Mutating a minibinder against a Simiduia hemerythrin protein

The target is the hemerythrin hhE cation binding domain-containing protein from Simiduia.

Target sequence: MHPLMKTLQQDHYNFLKLLNCVQREVDMLESGQMERPFNVMLVVDALDYLKTYPEQWHHPLEDALVKKLHARADEQAKEVDWLMAEHKSLEAQTKIAQRVYQQIAAGHVVPRERLIEETRGFVHGQLAHIHRENARLYPLLIRLLTDDDMDAVAEAVPEREDGLFGSLQRAQYQHLGAELVHEAAMTQGQRPEKDGGFVKSGL

Starting binder sequence: MSREIKQFLYYLRIYFRDPEDSERVVLRLIRRLLRLIRRSPGLTDEDFAEIRATIRNVLRVVFGGDGGDEIIDRFLRELDALARR

Predicted starting complex, target first:
């Protein structure tokens, strides 16, 4: 498998861990438990992260791969023409979710059910997108693009550091990163082998 | 202001629609916040002003106009005592 596809697949495992972490936080808020306050700052950091490496490198790279796929196998590439529109929709959903959290940070009081709805909607949209890419997009790319095609795309999209999962974690993500490590330790004790990096989604 | 206090303030700004549920939850959270502030030296006058505004705004939303003023005054006096320790 070409190193670019390995990177994109690893990115999906990383994003799924992030999204499952947010999902568990909003599940706790929805359940009504009050042992600890809902971790607003965790979700703020997750939303901010998604606007960096994922939106600025991962999505553009996938968009460029679909363009290369059209040049190689136009009829099969039409089956994944939903990708660019779906990326734009996800980016808009992230902005909408951020606005709710920005209201909280600005001192506004926000209804609990609105926060749950917006956060859950964004998580489910991102999860569904990742699953669709894994099921529909990535098999086509791996089967139909050559190593030269993938090398050309990698050169055309400037490499960008992953500030959360990369070798040099940004200081702003240190608490999010620590929570992700803590949750990984908790799930290692439980184990289903078909987990696919999800804590609970059943993927 | 520490991340812990900020997380409590942000959570206080998430209110519930059922007034009885919101009242009990909010009062518990404010008491926990005051305990955390008591353990947290180095808060500025600006930090205390933000905490005061959050407590006032949340209690006004949850309790409305009637009983809320007395409850607000009680918690703000407690906060002011912490600011002057």
């Amino acid at each position: 498998m070409h190193p670019l596809m390995k990177t994109l697949q690893q990115d999906h495992y990383n994003f799924l861990k992030l999204l499952n972490c947010v999902q568990r936080e909003v599940d706790m808020l929805e359940s009504g438990q009050m042992e600890r306050p809902f971790n607003v700052m965790l979700v703020v950091d997750a939303l901010d992260y998604l606007k960096t490496y994922p939106e600025q490198w991962h999505h553009p790279l996938e968009d460029a791969l679909v363009k290369k796929l059209h040049a190689r196998a136009d009829e099969q590439a039409k089956e994944v023409d939903w990708l660019m529109a779906e990326h734009k929709s996800l980016e808009a959903q992230t902005k909408i979710a951020q606005r709710v959290y920005q209201q909280i940070a600005a001192g506004h009081v926000v209804p609990r059910e609105r926060l749950i709805e917006e956060t859950r909607g964004f998580v489910h949209g991102q999860l569904a997108h990742i699953h669709r890419e894994n099921a529909r997009l990535y098999p086509l790319l791996i089967r139909l693009l050559t190593d030269d095609d993938m090398d050309a795309v990698a050169e055309a999209v400037p490499e960008r550091e992953d500030g959360l999962f990369g070798s040099l974690q940004r200081a702003q993500y240190q608490h999010l990163g620590a929570e992700l490590v803590h949750e990984a330790a908790m799930t290692q004790g439980q184990r289903p082998e078909k987990d696919g990096g999800f804590v609970k989604s059943g993927l | 202001m520490s991340r812990e206090i900020k997380q409590f303030l942000y959570y206080l700004r998430i209110y519930f629609r059922d007034p009885e549920d919101s009242e009990r939850v909010v009062l518990r959270l404010i008491r926990r916040l005051l305990r955390l502030i008591r353990r947290s030296p180095g808060l500025t006058d600006e930090d205390f002003a933000e905490i005061r505004a959050t407590i006032r705004n949340v209690l006004r939303v949850v309790f409305g106009g009637d009983g809320g003023d007395e409850i607000i005054d009680r918690f703000l006096r407690e906060l002011d005592a912490l600011a002057r320790r």

Nothing here is measured in an experiment: structures and binding effects alike are computational predictions.

What does p.Arg13Ser do to the starting binder, whose Arg13, in helix 1, lies against target Ile104 and Gly107 and hydrogen-bonds to the Ile104 backbone? The variant scores far below the parent sequence, which is kept. Serine retains a main-chain hydrogen bond to target Val110 but gives up the rest, and contacts elsewhere shift. It is probably too short to reach where arginine does.

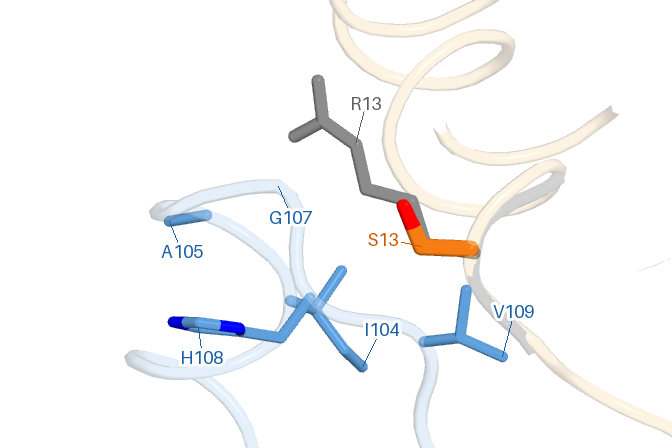
Binder p.Arg13Ser, with the old side chain gray, the new one orange, and target residues including Ile104 and Gly107 blue. The close-ups each come from a single predicted structure, whose polar contacts are dashed; the text goes by what most predictions agree on, which may be fewer bonds.

How does p.Tyr11Leu + p.Arg13His fare? Besides Arg13, this step replaces binder Tyr11, whose ring projects from helix 1 among target Leu29, Met34, Pro37 and Phe38. Predicted binding is much weaker, and the parent sequence stays. No reliable bound arrangement emerges. Shortening both side chains may leave gaps at the interface, but their effects cannot be separated.

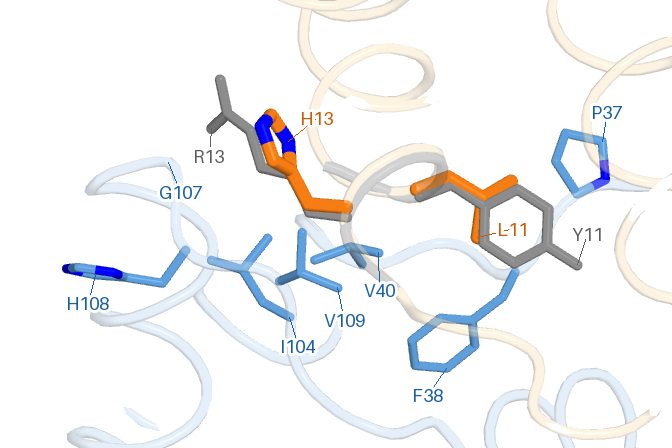
Binder p.Tyr11Leu + p.Arg13His beside target Pro37, Phe38 and Ile104.

What follows from p.Arg13Ile + p.Val61Ile, which changes the arginine at target Ile104 and the helix 3 valine touching target Val109? The pair scores far below the parent sequence and is dropped. The binder cannot be placed with confidence. Isoleucine has no side-chain hydrogen-bond donor, and the serine result makes position 13 the likelier cause.

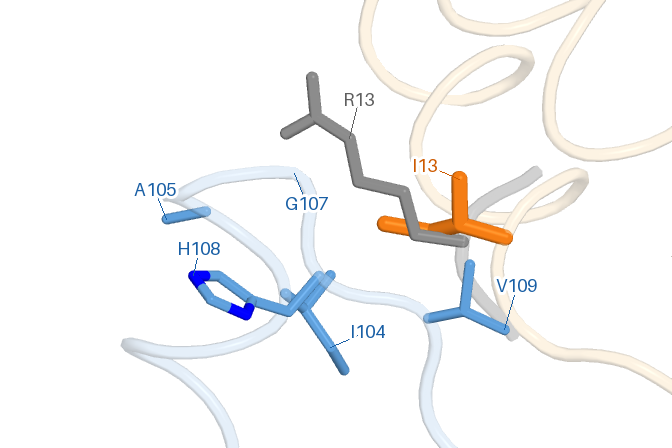
Binder p.Arg13Ile near target Ile104, Gly107 and Val109.

What happens with p.Arg3Met + p.Arg32Ser? Binder Arg3, in helix 1, touches target Met41 and His175 and forms a salt bridge with Asp45, while binder Arg32, in helix 2, hydrogen-bonds to the backbone of target Met34 and Glu35. The variant is predicted to bind more weakly and is set aside. Methionine preserves the packing but not the salt bridge, and serine makes no lasting contact. Either mutation could be responsible.

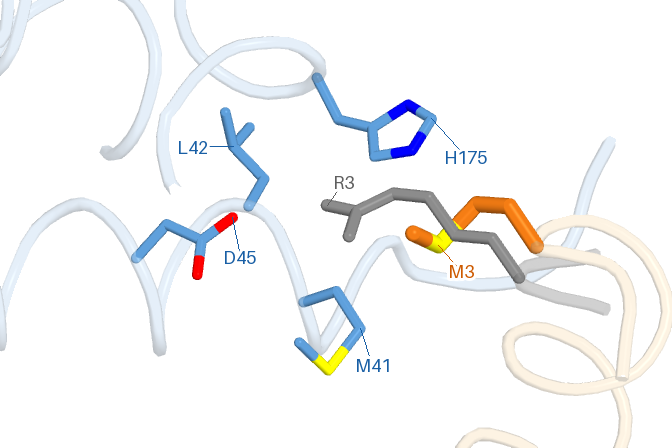
Binder p.Arg3Met with target Met41, Asp45 and His175.

How does the binder respond to p.Ile14Glu + p.Arg32Asp? Its Ile14, in the loop after helix 1, nestles against target Ile104, Arg112 and Leu115, and its Arg32 meets the target backbone at Met34 and Glu35. This step scores far below the parent sequence, which stands. The modelled complex is too uncertain to read. Burying a carboxylate among greasy side chains is probably costly, and aspartate might also be repelled by target Glu35.

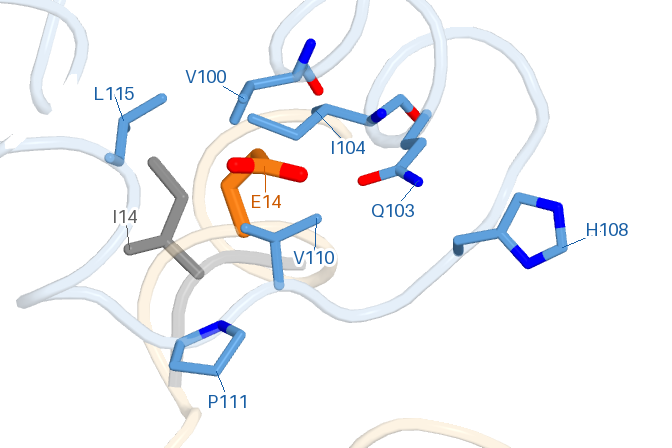
Binder p.Ile14Glu, laid onto the parent's pose, near target Ile104, Val110 and Leu115.

What does p.Arg13Tyr do, putting a large ring where arginine meets target Ile104 and Gly107? Binding is predicted to be far weaker, so arginine remains. The variant finds no dependable position on the target. Since both small serine and bulky tyrosine fare poorly, the site seems to need arginine's particular combination of reach, flexibility and hydrogen-bond donors.

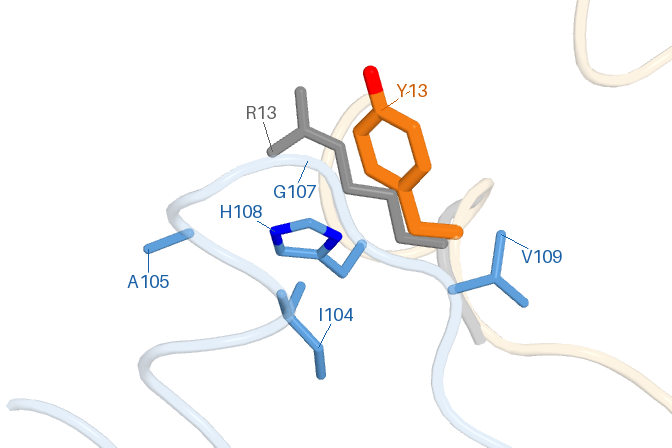
Binder p.Arg13Tyr beside target Ile104, Gly107 and His108.

Where does p.Phe16Arg + p.Arg32Tyr land? Binder Phe16, in the loop, rests against target Arg112, and binder Arg32 bonds to the backbone of target Met34 and Glu35. The variant scores about level with the parent sequence and is not adopted. The new arginine still touches target Arg112 despite their like charges, tyrosine has no steady partner, and binder Val25 and Leu29 leave target Met34. Unless the mutations offset each other, both positions appear tolerant.

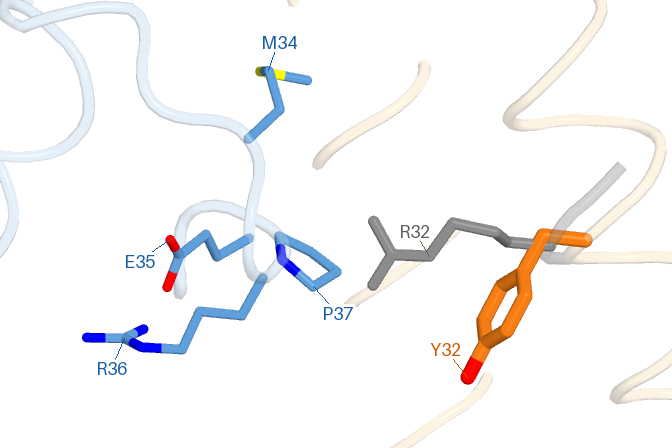
Binder p.Arg32Tyr with target Met34, Glu35 and Pro37.

What comes of p.Phe16Tyr, which adds a hydroxyl to the ring lying against target Arg112? Predicted binding is essentially unchanged, and the parent sequence is retained. Tyrosine keeps that contact, while binder Leu29 slips off target Met34. The hydroxyl apparently finds nothing useful to bond with.

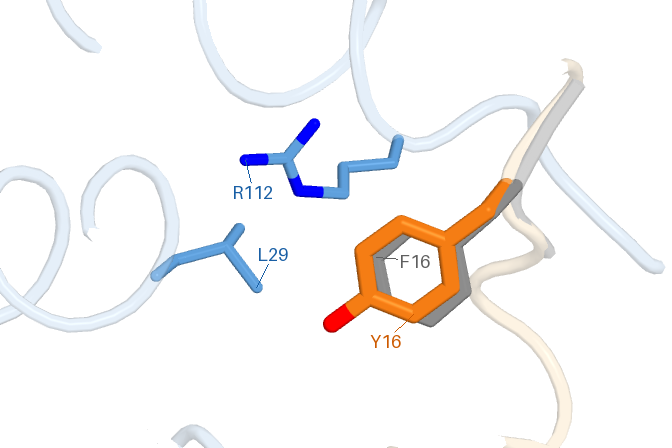
Binder p.Phe16Tyr near target Leu29 and Arg112.

How does p.Tyr11Leu + p.Ile14Lys compare, replacing the ring by target Pro37 and Phe38 and the isoleucine by target Ile104 and Leu115? It scores far below the parent sequence and is discarded. There is no trustworthy complex to inspect. Both charges tried at binder position 14 accompany large losses, consistent with a hydrophobic site, but neither is tested alone, and p.Tyr11Leu is also suspect.

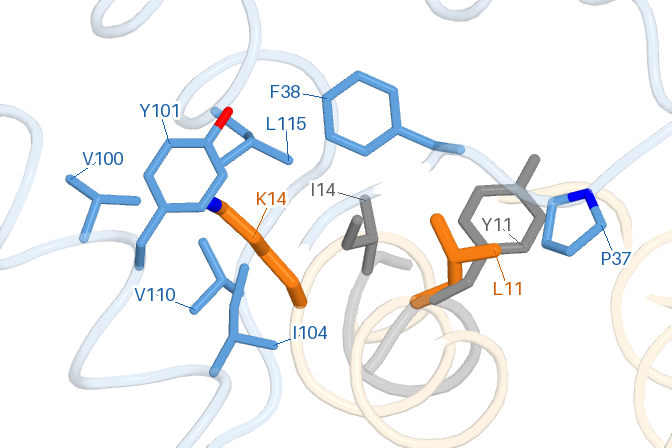
Binder p.Tyr11Leu + p.Ile14Lys, laid onto the parent's pose, with target Pro37, Phe38, Ile104 and Leu115.

What is the effect of p.Gln7Leu + p.Phe16Trp? Binder Gln7, in helix 1, touches only target Asn39, and binder Phe16 only target Arg112. The variant is predicted to bind more tightly and becomes the parent sequence. Leucine adds target Pro37 and Met41, tryptophan adds target Gly32, and binder Arg17 now reaches target Pro111. Broader nonpolar contact plausibly explains the gain, though neither mutation can claim it alone.

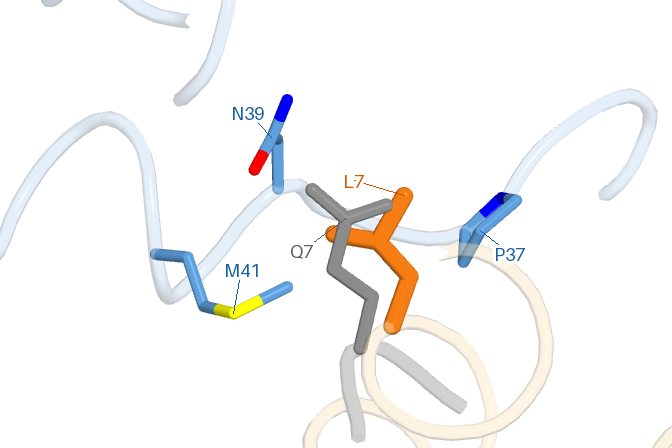
Binder p.Gln7Leu among target Pro37, Asn39 and Met41.

What does p.Tyr10Phe + p.Arg17Leu do to this new parent? Binder Tyr10, in helix 1, sits among target Val40, Met41, Ile104 and Ala105, while binder Arg17, in the loop, touches target Pro111 and forms a salt bridge with Glu113. The pair scores far below the parent sequence and is not kept. Both replacements keep their neighbours, but the salt bridge disappears, and binder Lys6, Leu7 and Ile14 lose some contact. The missing charge, the missing hydroxyl or both may matter.

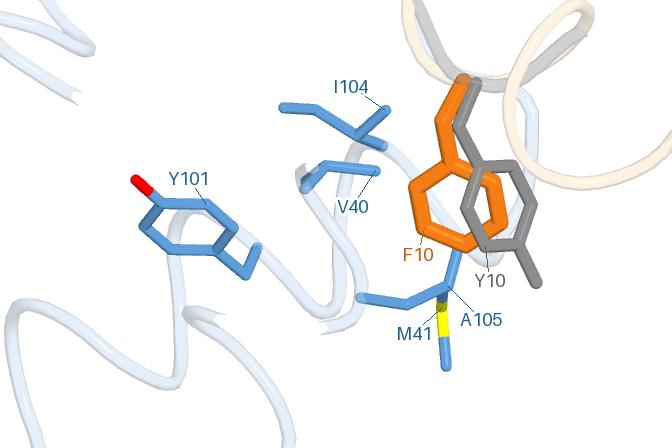
Binder p.Tyr10Phe among target Val40, Met41, Ile104 and Ala105.

What about p.Val61Ile alone, enlarging the helix 3 side chain that meets target Val109? It scores about the same, leaving the parent sequence in place. Isoleucine holds the same contact, and binder Arg17 parts from target Pro111. Although the parent now differs, this suggests that the earlier loss with p.Arg13Ile + p.Val61Ile comes mainly from position 13.

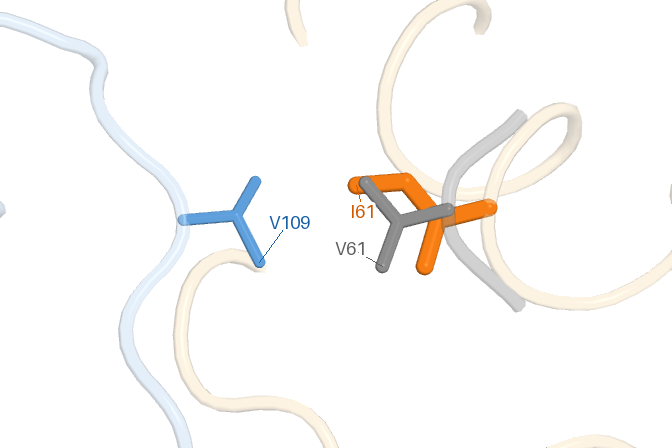
Binder p.Val61Ile next to target Val109.

How does p.Lys6Arg + p.Tyr10Phe turn out? Binder Lys6, in helix 1, leans on target Met41, part of the nonpolar patch that binder Tyr10 covers. The variant is predicted to bind much more weakly and is dropped. Arginine makes no persistent contact, phenylalanine loses target Met41, and binder Ile14 leaves target Phe38 and Ile104. Both steps containing p.Tyr10Phe fall far, hinting that the hydroxyl matters, but the mutation is never isolated and the contacts show no hydrogen bond to explain it.

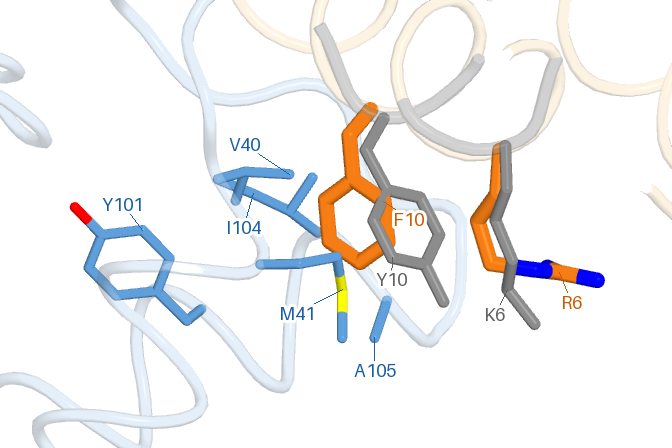
Binder p.Lys6Arg + p.Tyr10Phe near target Val40, Met41 and Ile104.

What results from p.Arg32Gly, which removes the side chain bonded to the backbone of target Met34 and Glu35? This step scores below the parent sequence, so arginine stays. Glycine has no stable contact with the target, although binder Tyr11 picks up target Leu29. The cost could reflect the lost side chain or glycine's tendency to loosen a helix.

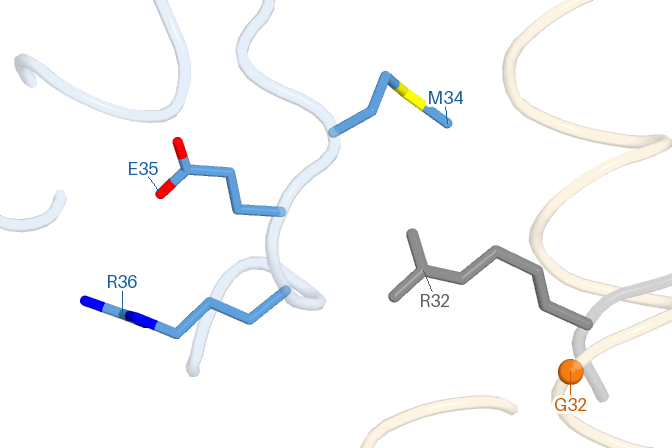
Binder p.Arg32Gly beside target Met34, Glu35 and Arg36.

And what if p.Arg32Phe puts a ring in place of the same backbone-bonding arginine? Predicted binding holds roughly steady, and the parent sequence is unchanged. Phenylalanine makes no lasting target contact either, so those hydrogen bonds seem dispensable. Large residues are tolerated here, whereas glycine, serine and aspartate all appear in losing variants. Bulk or support for helix 2 may be what counts, but the contacts do not settle it.

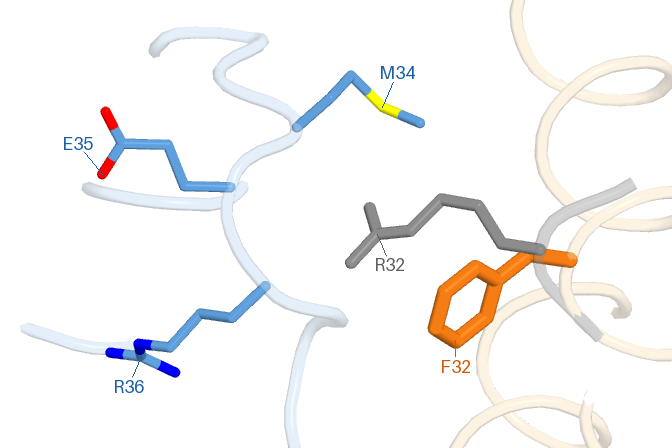
Binder p.Arg32Phe beside target Met34, Glu35 and Arg36.

How does p.Tyr10Glu fare, exchanging the ring among target Val40, Met41, Ile104 and Ala105 for an acid? It scores far below the parent sequence, and tyrosine is retained. Glutamate no longer reaches target Ala105, and binder Arg3 and Leu7 come away from target Met41. A carboxylate on this nonpolar patch probably sheds water without gaining a partner in return.

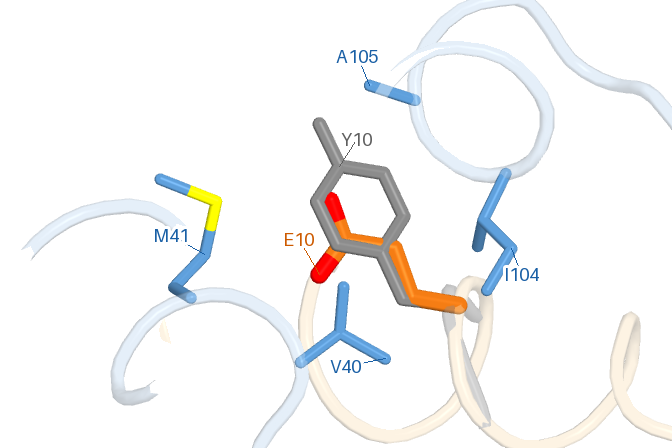
Binder p.Tyr10Glu among target Val40, Met41, Ile104 and Ala105.

What does p.Leu7Asn do, placing a polar amide where leucine touches target Pro37, Asn39 and Met41? The variant is predicted to bind more tightly and takes over as the parent sequence. Asparagine stays against target Asn39 and Met41 and hydrogen-bonds to the backbone of Phe38, Val40 and Met41, while binder Arg3 loses a hydrogen bond to target His175. The short amide seems to fit backbone groups that leucine cannot bond with and that the original glutamine, one carbon longer, does not engage.

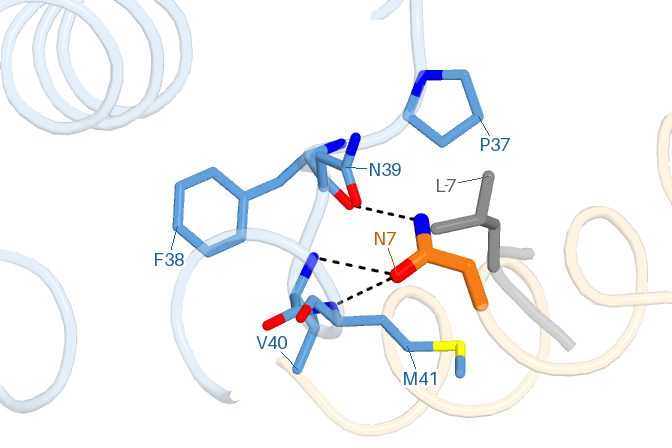
Binder p.Leu7Asn with target Phe38, Asn39, Val40 and Met41.

The best design overall carries p.Gln7Asn + p.Phe16Trp relative to the start. It scores far above the starting binder, and its interface is predicted with confidence.

Final binder sequence: MSREIKNFLYYLRIYWRDPEDSERVVLRLIRRLLRLIRRSPGLTDEDFAEIRATIRNVLRVVFGGDGGDEIIDRFLRELDALARR

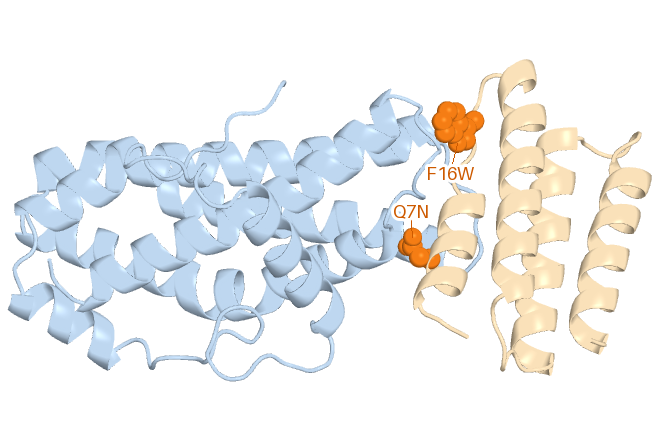
The whole final complex, with the target pale blue, the binder pale orange, and the side chains from p.Gln7Asn + p.Phe16Trp as orange spheres.

Against this target, the predictions favor an interface carried by the binder's first helix and the following loop. The clearest preferences are asparagine at position 7, bonding to the target backbone around Phe38 to Met41, tyrosine at 10, covering the nonpolar patch around target Val40 and Ile104, and arginine at 13, reaching the target Ile104 backbone. Evidence from paired mutations, which is less certain, supports keeping binder Tyr11, a hydrophobic residue at 14, and Arg3 and Arg17 near target Asp45 and Glu113. Binder Tyr15, never varied, pairs its main chain with those of target Val110 and Arg112.

Binder position 16 accepts several large side chains, with tryptophan in the best design, position 32 accepts arginine or an aromatic ring, and position 61 takes valine or isoleucine. The predictions disfavor replacing Arg13, putting an acid at 10 or glycine at 32, and probably also placing a charge at 14 or removing the Tyr10 hydroxyl.